Scientist: The target is small ribosomal subunit protein uS9 from Bacteria, and the binder is a 78-residue minibinder.
Target sequence: MATAIKKTTKTKEVTRKPLAAEGRYVYAVGRRKTAVAQVRYYADAKAETLEIVVNDRPYAEYFNTFEQREACVAPLKVVGKSEAAKISVLVSGGGLSGQADAVKLGIARALVEHDALVRPALKAEKLLTRDPRAVERKKPGLKKARRAPQWAKR
Starting binder, our first template: GEAEELRMNLLLLVEMMKEHVRDNPELAAIIDEEFERFVRENPLEGVEDDDEEDDMLKAFHKQAMDAVEERAAEQAAQ
Nothing here is measured: the structures come from a structure prediction model, and each effect from comparing that model's interface scores. The first round pairs L12A in helix 1 with L57I in helix 3. How does it do?

Colleague: It comes out far behind the template in the prediction, so neither mutation is kept. L12 packs on the target's L90, and A12 only grazes L90 and Q38. I57 still packs on the target's V29 and adds Y27, while the binder's E2 gains a salt bridge with the target's R137 as the pose shifts. The likeliest weakness is alanine's small size, which leaves less nonpolar surface against L90, but the pair can't be separated.

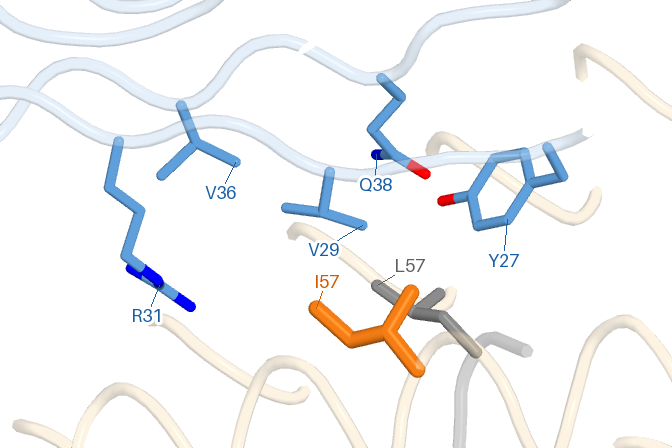
Close-up of L57I, with the old side chain in gray, the new one in orange and target residues Y27, V29, R31, V36 and Q38 in blue. Only one of the repeated predictions is pictured each time, with dashes for its possible hydrogen bonds; the description keeps to bonds found in a majority of the models.

Scientist: Next, L13M in helix 1 with M65D in helix 3.

Colleague: Predicted to be strongly deleterious, and the template stays. L13 packs on the target's Y27, and M65 lightly touches the target's Y25. The model doesn't settle on a placement for the variant, so its new contacts can't be read. One plausible problem is D65, which puts a charge where a nonpolar side chain had faced an aromatic ring.

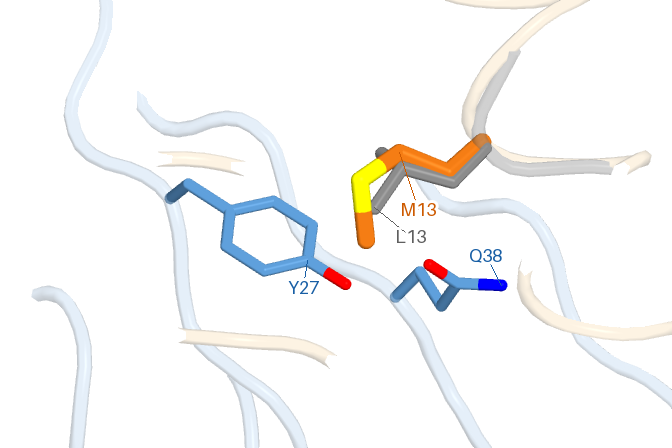
Close-up of L13M, the variant laid onto the earlier design's pose, with target residues Y27 and Q38.

Scientist: Then E26Y in helix 2 and K58A in helix 3.

Colleague: This round scores below the template and is dropped. Position 26 has no steady target contact before or after. K58 packs on the target's Y27, whereas A58 hardly reaches it, and the pose shifts. Alanine is probably too short to replace the lysine's contact with the ring.

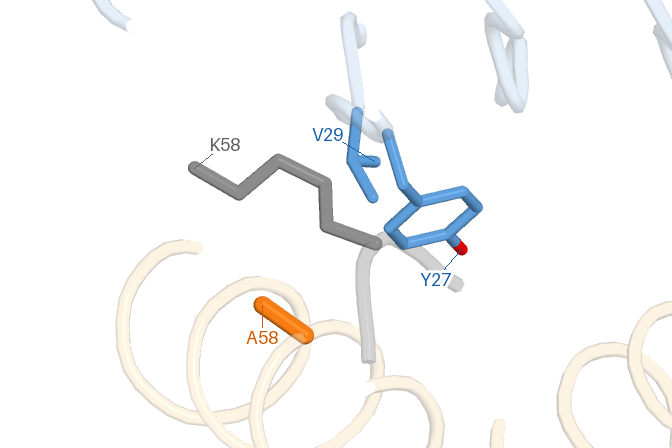
Close-up of K58A, with target residues Y27 and V29.

Scientist: Now four at once: E5A and L13V in helix 1, E69M and A77L in helix 3.

Colleague: Together they are predicted to impair binding, so the template is unchanged. V13 makes only slight contact with the target's Y27 and Q38, where L13 packed on Y27. E69 gives up its salt bridge with the target's R24, since methionine has no charge to offer. Positions 5 and 77 touch nothing steadily in either version. M65 gains packing on the target's Y25, which evidently doesn't make up the difference. The round can't say which mutation costs most.

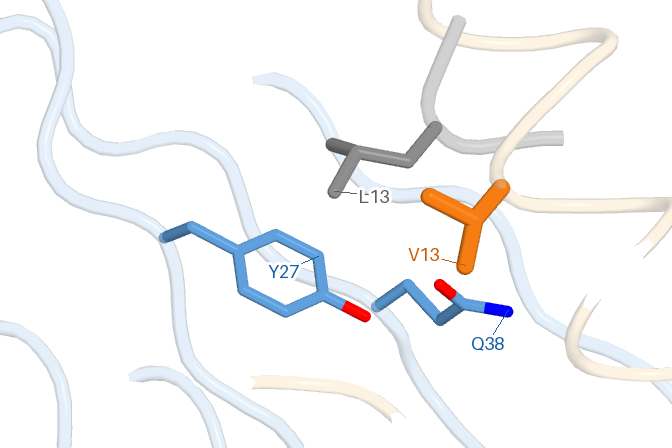
Close-up of L13V, with target residues Y27 and Q38.

Scientist: Next come E53L and H61N, both in helix 3.

Colleague: Far behind in the prediction, and not carried forward. E53 forms a salt bridge with the target's R31; L53 can only pack on it. H61 hydrogen-bonds to the target's Y25 and packs on Y25 and Y27, but N61 turns to V29 and Q38 instead. The pose shifts: M16 picks up the target's V36, V91 and S92 but leaves R40, L13 loses Y27, and N9 loses its backbone hydrogen bond to Q38. Asparagine lacks histidine's aromatic ring, which may be why the tyrosines are given up.

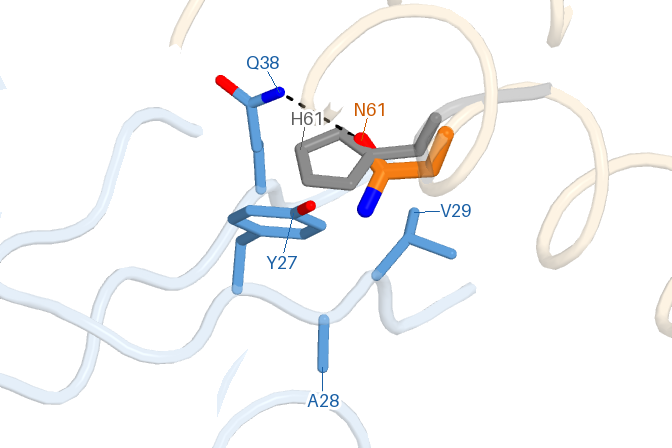
Close-up of H61N, the old binder laid onto the new pose, with target residues Y27, A28, V29 and Q38.

Scientist: What about M8F and E19D, both in helix 1?

Colleague: Predicted to be neutral, so the template stays as it is. F8 gains a light touch on the target's S92. E19 has a salt bridge with the target's R40 and also sits near the target's D56, a like charge; D19 just brushes R40. The pose shifts, and D50 loses its salt bridge with the target's R130. Shortening the acid may relieve some repulsion from D56 while weakening the pull on R40, though that balance is only a guess.

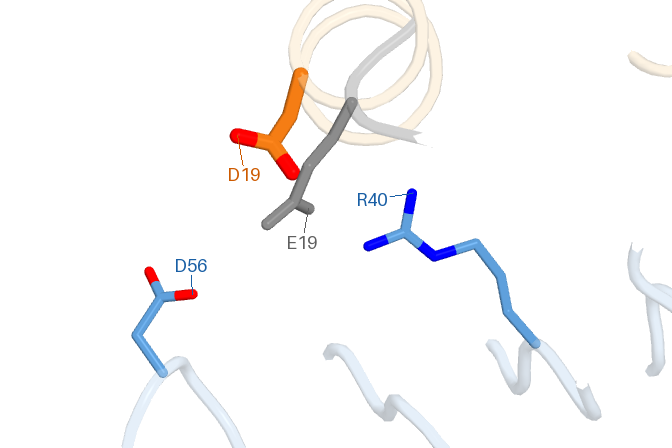
Close-up of E19D, with target residues R40 and D56.

Scientist: Four in helix 3 next: D50H, L57W, R71K and A76M.

Colleague: This set is predicted to bind far worse, and none of it is kept. In the template, D50 packs on the target's R31 and has a salt bridge with R130, L57 packs on the target's V29, and positions 71 and 76 have no steady contact. The variant's placement is too uncertain to show what replaces those contacts. D50H gives up a full negative charge near two arginines, which is a reasonable suspect, but W57 is much bulkier than leucine and could matter as much.

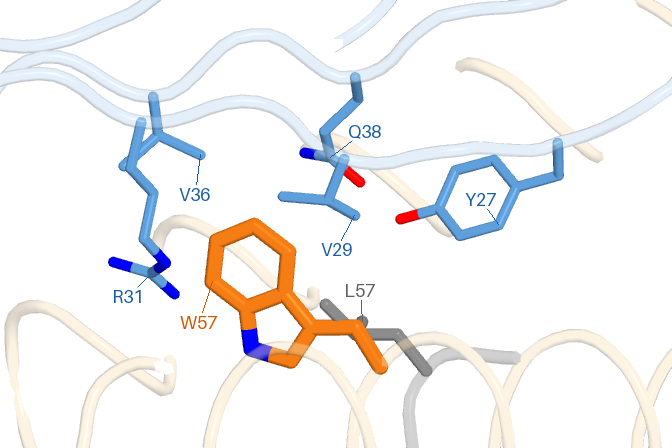
Close-up of L57W, with target residues Y27, V29, R31, V36 and Q38.

Scientist: Position 57 again, with L57Q, alongside H61Y.

Colleague: It scores far below the template, which remains in place. L57's packing on the target's V29 and H61's contacts with Y25 and Y27 are the ones at stake, and again the model offers no dependable pose for the variant. Glutamine is polar, so it probably suits V29 less well than leucine does. H61Y keeps an aromatic ring, yet its own effect is hidden by the pairing.

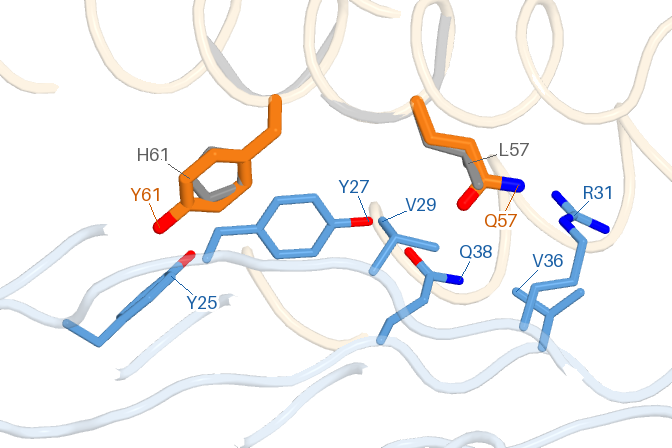
Close-up of H61Y and L57Q, the variant laid onto the earlier design's pose, with target residues Y25, Y27, V29, R31, V36 and Q38.

Scientist: And L13F in helix 1 with N24W in the loop after it?

Colleague: Strongly deleterious in the prediction; the template holds. L13 packs on the target's Y27, while N24 has no steady contact. The variant can't be placed reliably, so the contacts don't explain the drop. Phenylalanine's extra bulk may not fit at 13, but W24 is just as open to suspicion.

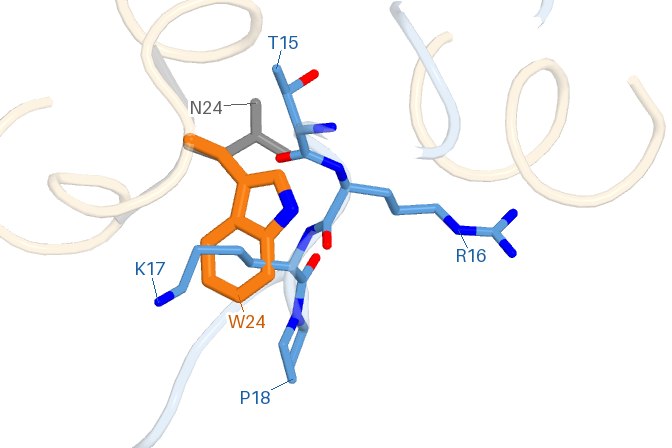
Close-up of N24W, the variant laid onto the earlier design's pose, with target residues T15, R16, K17 and P18.

Scientist: Two valines in helix 3, then: M65V and R71V.

Colleague: They come out behind, and the template is kept. V65 packs on the target's L19 rather than lightly touching Y25, and position 71 stays clear of the target. With the shift in pose, M16 loses its packing on the target's Q38 and H20 loses Y25. Valine is shorter than methionine, which may be why it no longer reaches Y25.

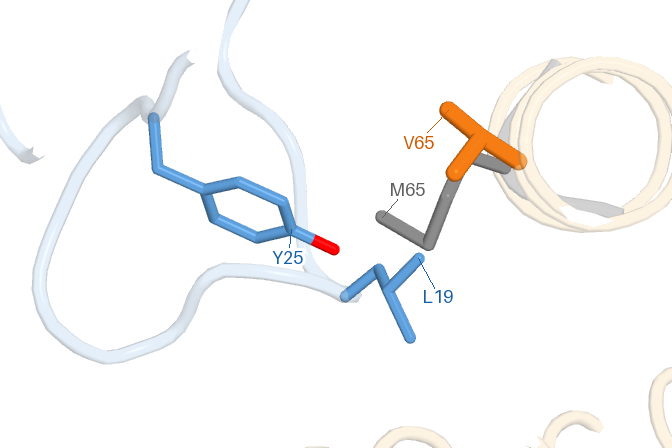
Close-up of M65V, with target residues L19 and Y25.

Scientist: The next round has H20D in helix 1, G46E in a loop, and D51E and E53A in helix 3.

Colleague: It comes out ahead, so all four mutations enter the template. H20 packs on the target's Y25; D20 instead makes a salt bridge with the target's R40. On the other side of the ledger, E51 barely meets R130 where D51 had a salt bridge, A53 gives up E53's salt bridge with R31, and M16 loses Q38. E46 has no steady contact. The new pairing of opposite charges at D20 is the clearest gain, but the credit belongs to the set.

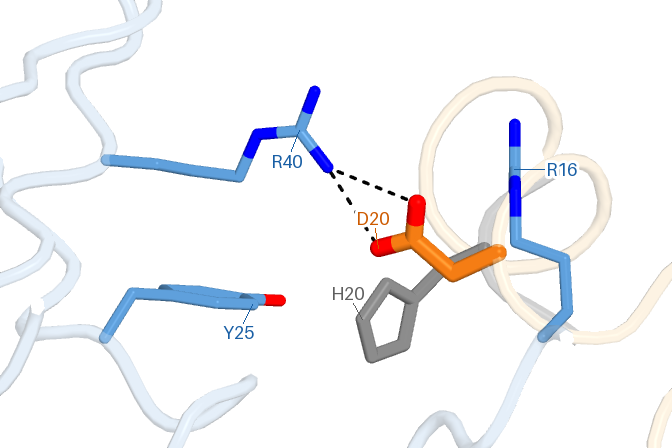
Close-up of H20D, the old binder laid onto the new pose, with target residues R16, Y25 and R40.

Scientist: On that new template, A28Q in helix 2 and K58L in helix 3.

Colleague: Predicted to improve binding, and both join the template. The binder's position 28 has no steady target contact either way. K58 packs on the target's Y27, and L58 packs on both Y27 and V29, while M65 now packs on Y25. Leucine is nonpolar and long enough to cover both residues, which probably helps, although A28Q isn't ruled out as a contributor.

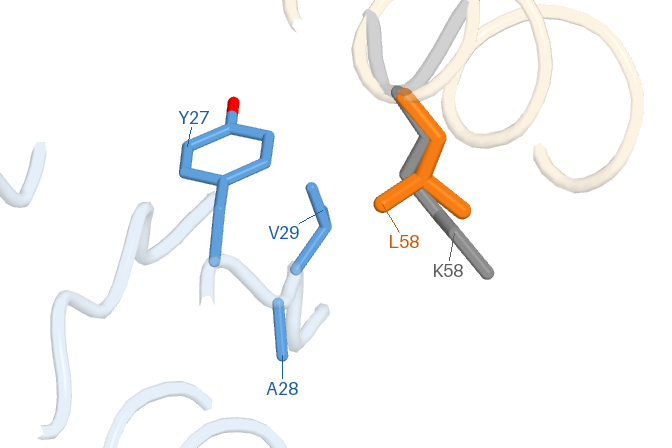
Close-up of K58L, the old binder laid onto the new pose, with target residues Y27, A28 and V29.

Scientist: Now D50E with H61G, both in helix 3.

Colleague: Far worse in the prediction, so the template stands. In the current template D50 packs on the target's R31 and pairs with its charge; E50 does the same with R130 instead. G61 has no steady contact, where H61 had the hydrogen bond to Y25 and the packing on Y25 and Y27. The binder also takes a different pose. Glycine has no side chain to fill that place, a likely part of the loss.

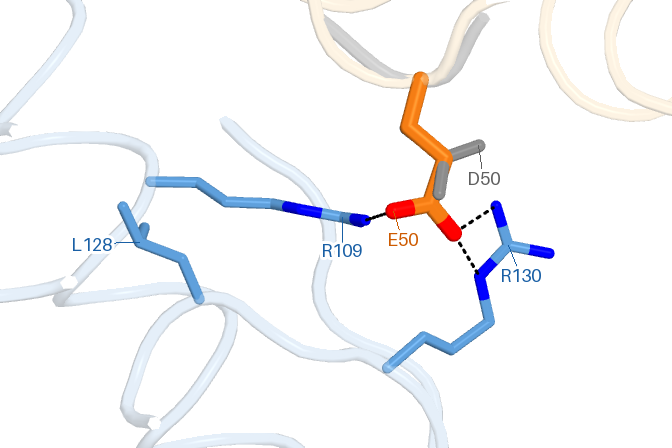
Close-up of D50E, the old binder laid onto the new pose, with target residues R109, L128 and R130.

Scientist: Position 50 again, with the charge reversed: D50R, plus E69D.

Colleague: No real change is predicted, and the template isn't updated. R50 still packs on the target's R31, but now as a like charge. D69 only skims P18 and L19, where E69 packed on L19. D20 loses its packing on the target's A20, M65 loses Y25, and D54 gains packing on R31. On charge alone I would expect a penalty, so the contacts don't really explain this result.

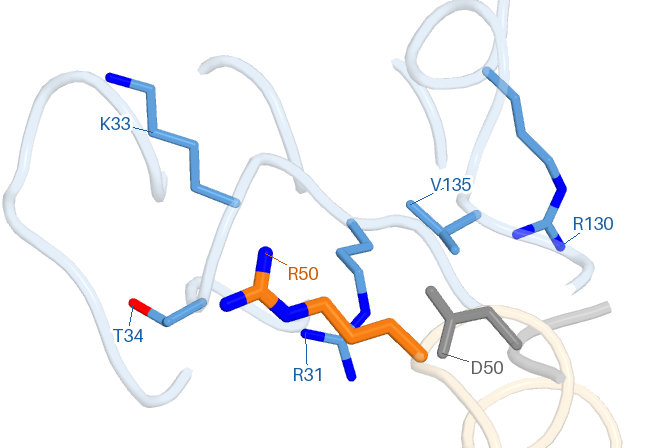
Close-up of D50R, with target residues R31, K33, T34, R130 and V135.

Scientist: Next: M16Q and V21E in helix 1, L58F and A73H in helix 3.

Colleague: This one scores below the template and goes no further. M16 packs on the target's Y27, R40 and L90; Q16 keeps R40 and L90 but not Y27. E21 loses V21's faint touch on L19. F58 holds Y27 and gains E113 but drops V29, and H73 touches nothing steadily. M65 also loses Y25, while D54 gains packing on R31. Polar glutamine may be a poorer match for this largely nonpolar patch, though four mutations blur the cause.

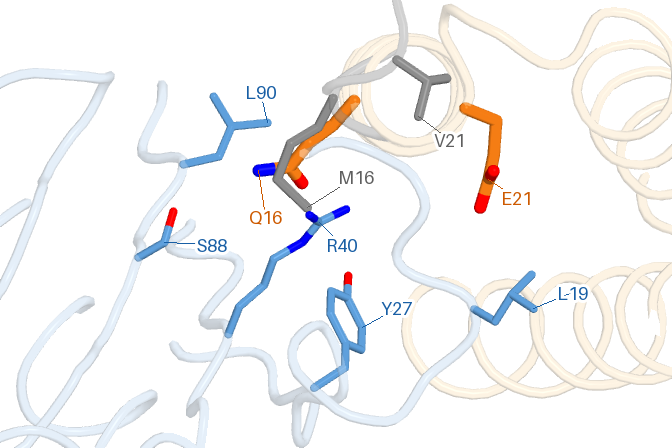
Close-up of M16Q and V21E, with target residues L19, Y27, R40, S88 and L90.

Scientist: And L13A, M16F, A53M and A73Q together?

Colleague: Predicted to bind far worse; nothing is carried forward. F16 packs on more of the target, namely Q38, R40, S88, V89 and L90, but loses Y27. A13 barely touches Q38 and no longer covers Y27 either. M53 contacts R31 as lightly as A53 did, and Q73 has no steady contact. The pose shifts, with D20 leaving A20 and M65 leaving Y25. Alanine's small size probably leaves Y27 exposed, and the wider contact from F16 doesn't rescue the set.

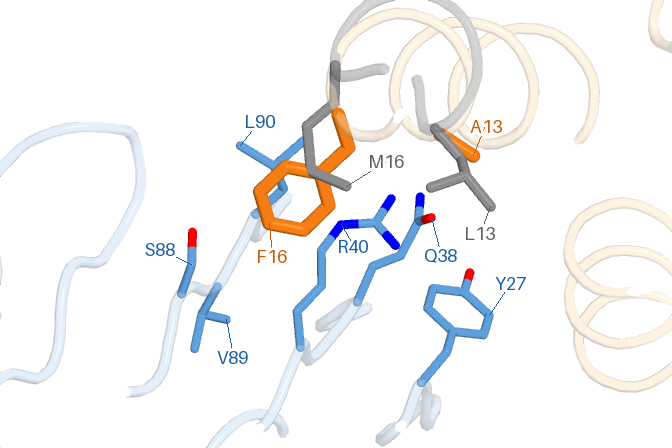
Close-up of M16F and L13A, with target residues Y27, Q38, R40, S88, V89 and L90.

Scientist: Then L12H in helix 1 with H61R in helix 3.

Colleague: It falls far behind, and the template is unchanged. H12 packs on the target's L90, which L12 only lightly touches in this template. R61 still packs on Y25 and Y27, but H61's hydrogen bond to Y25 is gone, and so is M65's packing there. Losing that bond may hurt, though L12H could share the blame.

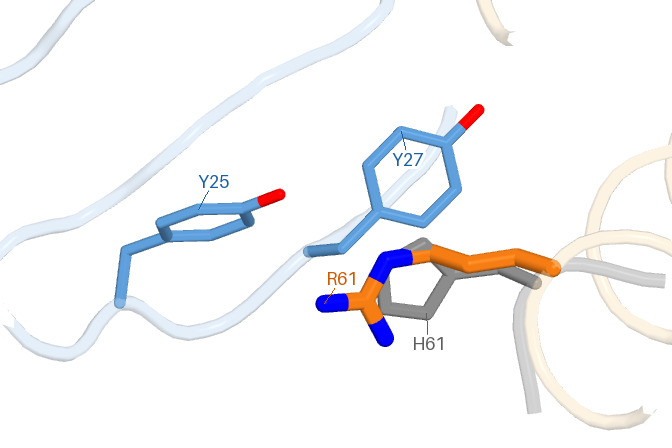
Close-up of H61R, with target residues Y25 and Y27.

Scientist: So which design is the overall best?

Colleague: The template that came out of the A28Q and K58L round. It carries H20D, A28Q, G46E, D51E, E53A and K58L, and is predicted to bind far better than the starting design.
Final binder: GEAEELRMNLLLLVEMMKEDVRDNPELQAIIDEEFERFVRENPLEEVEDDEEADDMLLAFHKQAMDAVEERAAEQAAQ

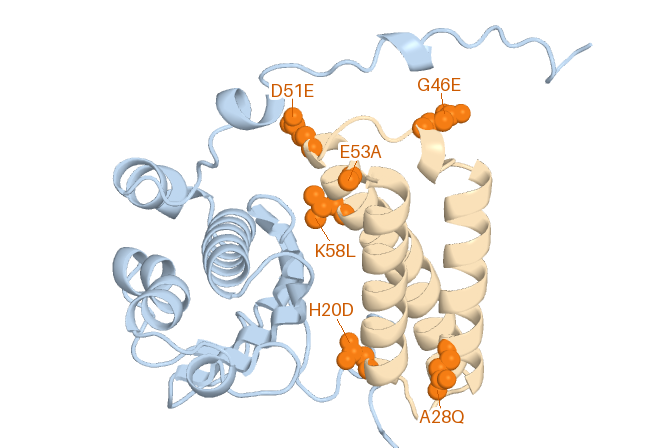
The whole final complex, with the target in pale blue, the binder in pale orange and the side chains that differ from the start as orange spheres.

Scientist: What does this target want from a binder?

Colleague: The predictions favor a nonpolar strip flanked by acids. L13, M16, L57 and L58 cover the target's Y27, V29 and L90. At 13, methionine, valine, phenylalanine and alanine all sit in losing sets; at 57, so do isoleucine, tryptophan and glutamine. At 58, leucine is in a winning pair, while alanine and phenylalanine are in losing sets. Leucine is the favored choice at all three, and methionine at 16.

H61 looks worth keeping for its hydrogen bond to Y25 and its packing on Y25 and Y27. Asparagine, tyrosine, glycine and arginine all come with large predicted losses, but always alongside another mutation. N9, never varied, hydrogen-bonds to S92 and, through its backbone, to Q38.

Acids suit the target's arginines: D20 faces R40, and D54 faces R31 and R130. Not every charge pair is essential, since E53A belongs to a winning set and D50R is neutral with E69D.

What the predictions advise against is shrinking or swapping the leucines that face the tyrosine and valine, replacing H61, or judging a mutation by how many residues it touches, as the M16F round shows. Because every round combines mutations, these are leanings for each position, not proof.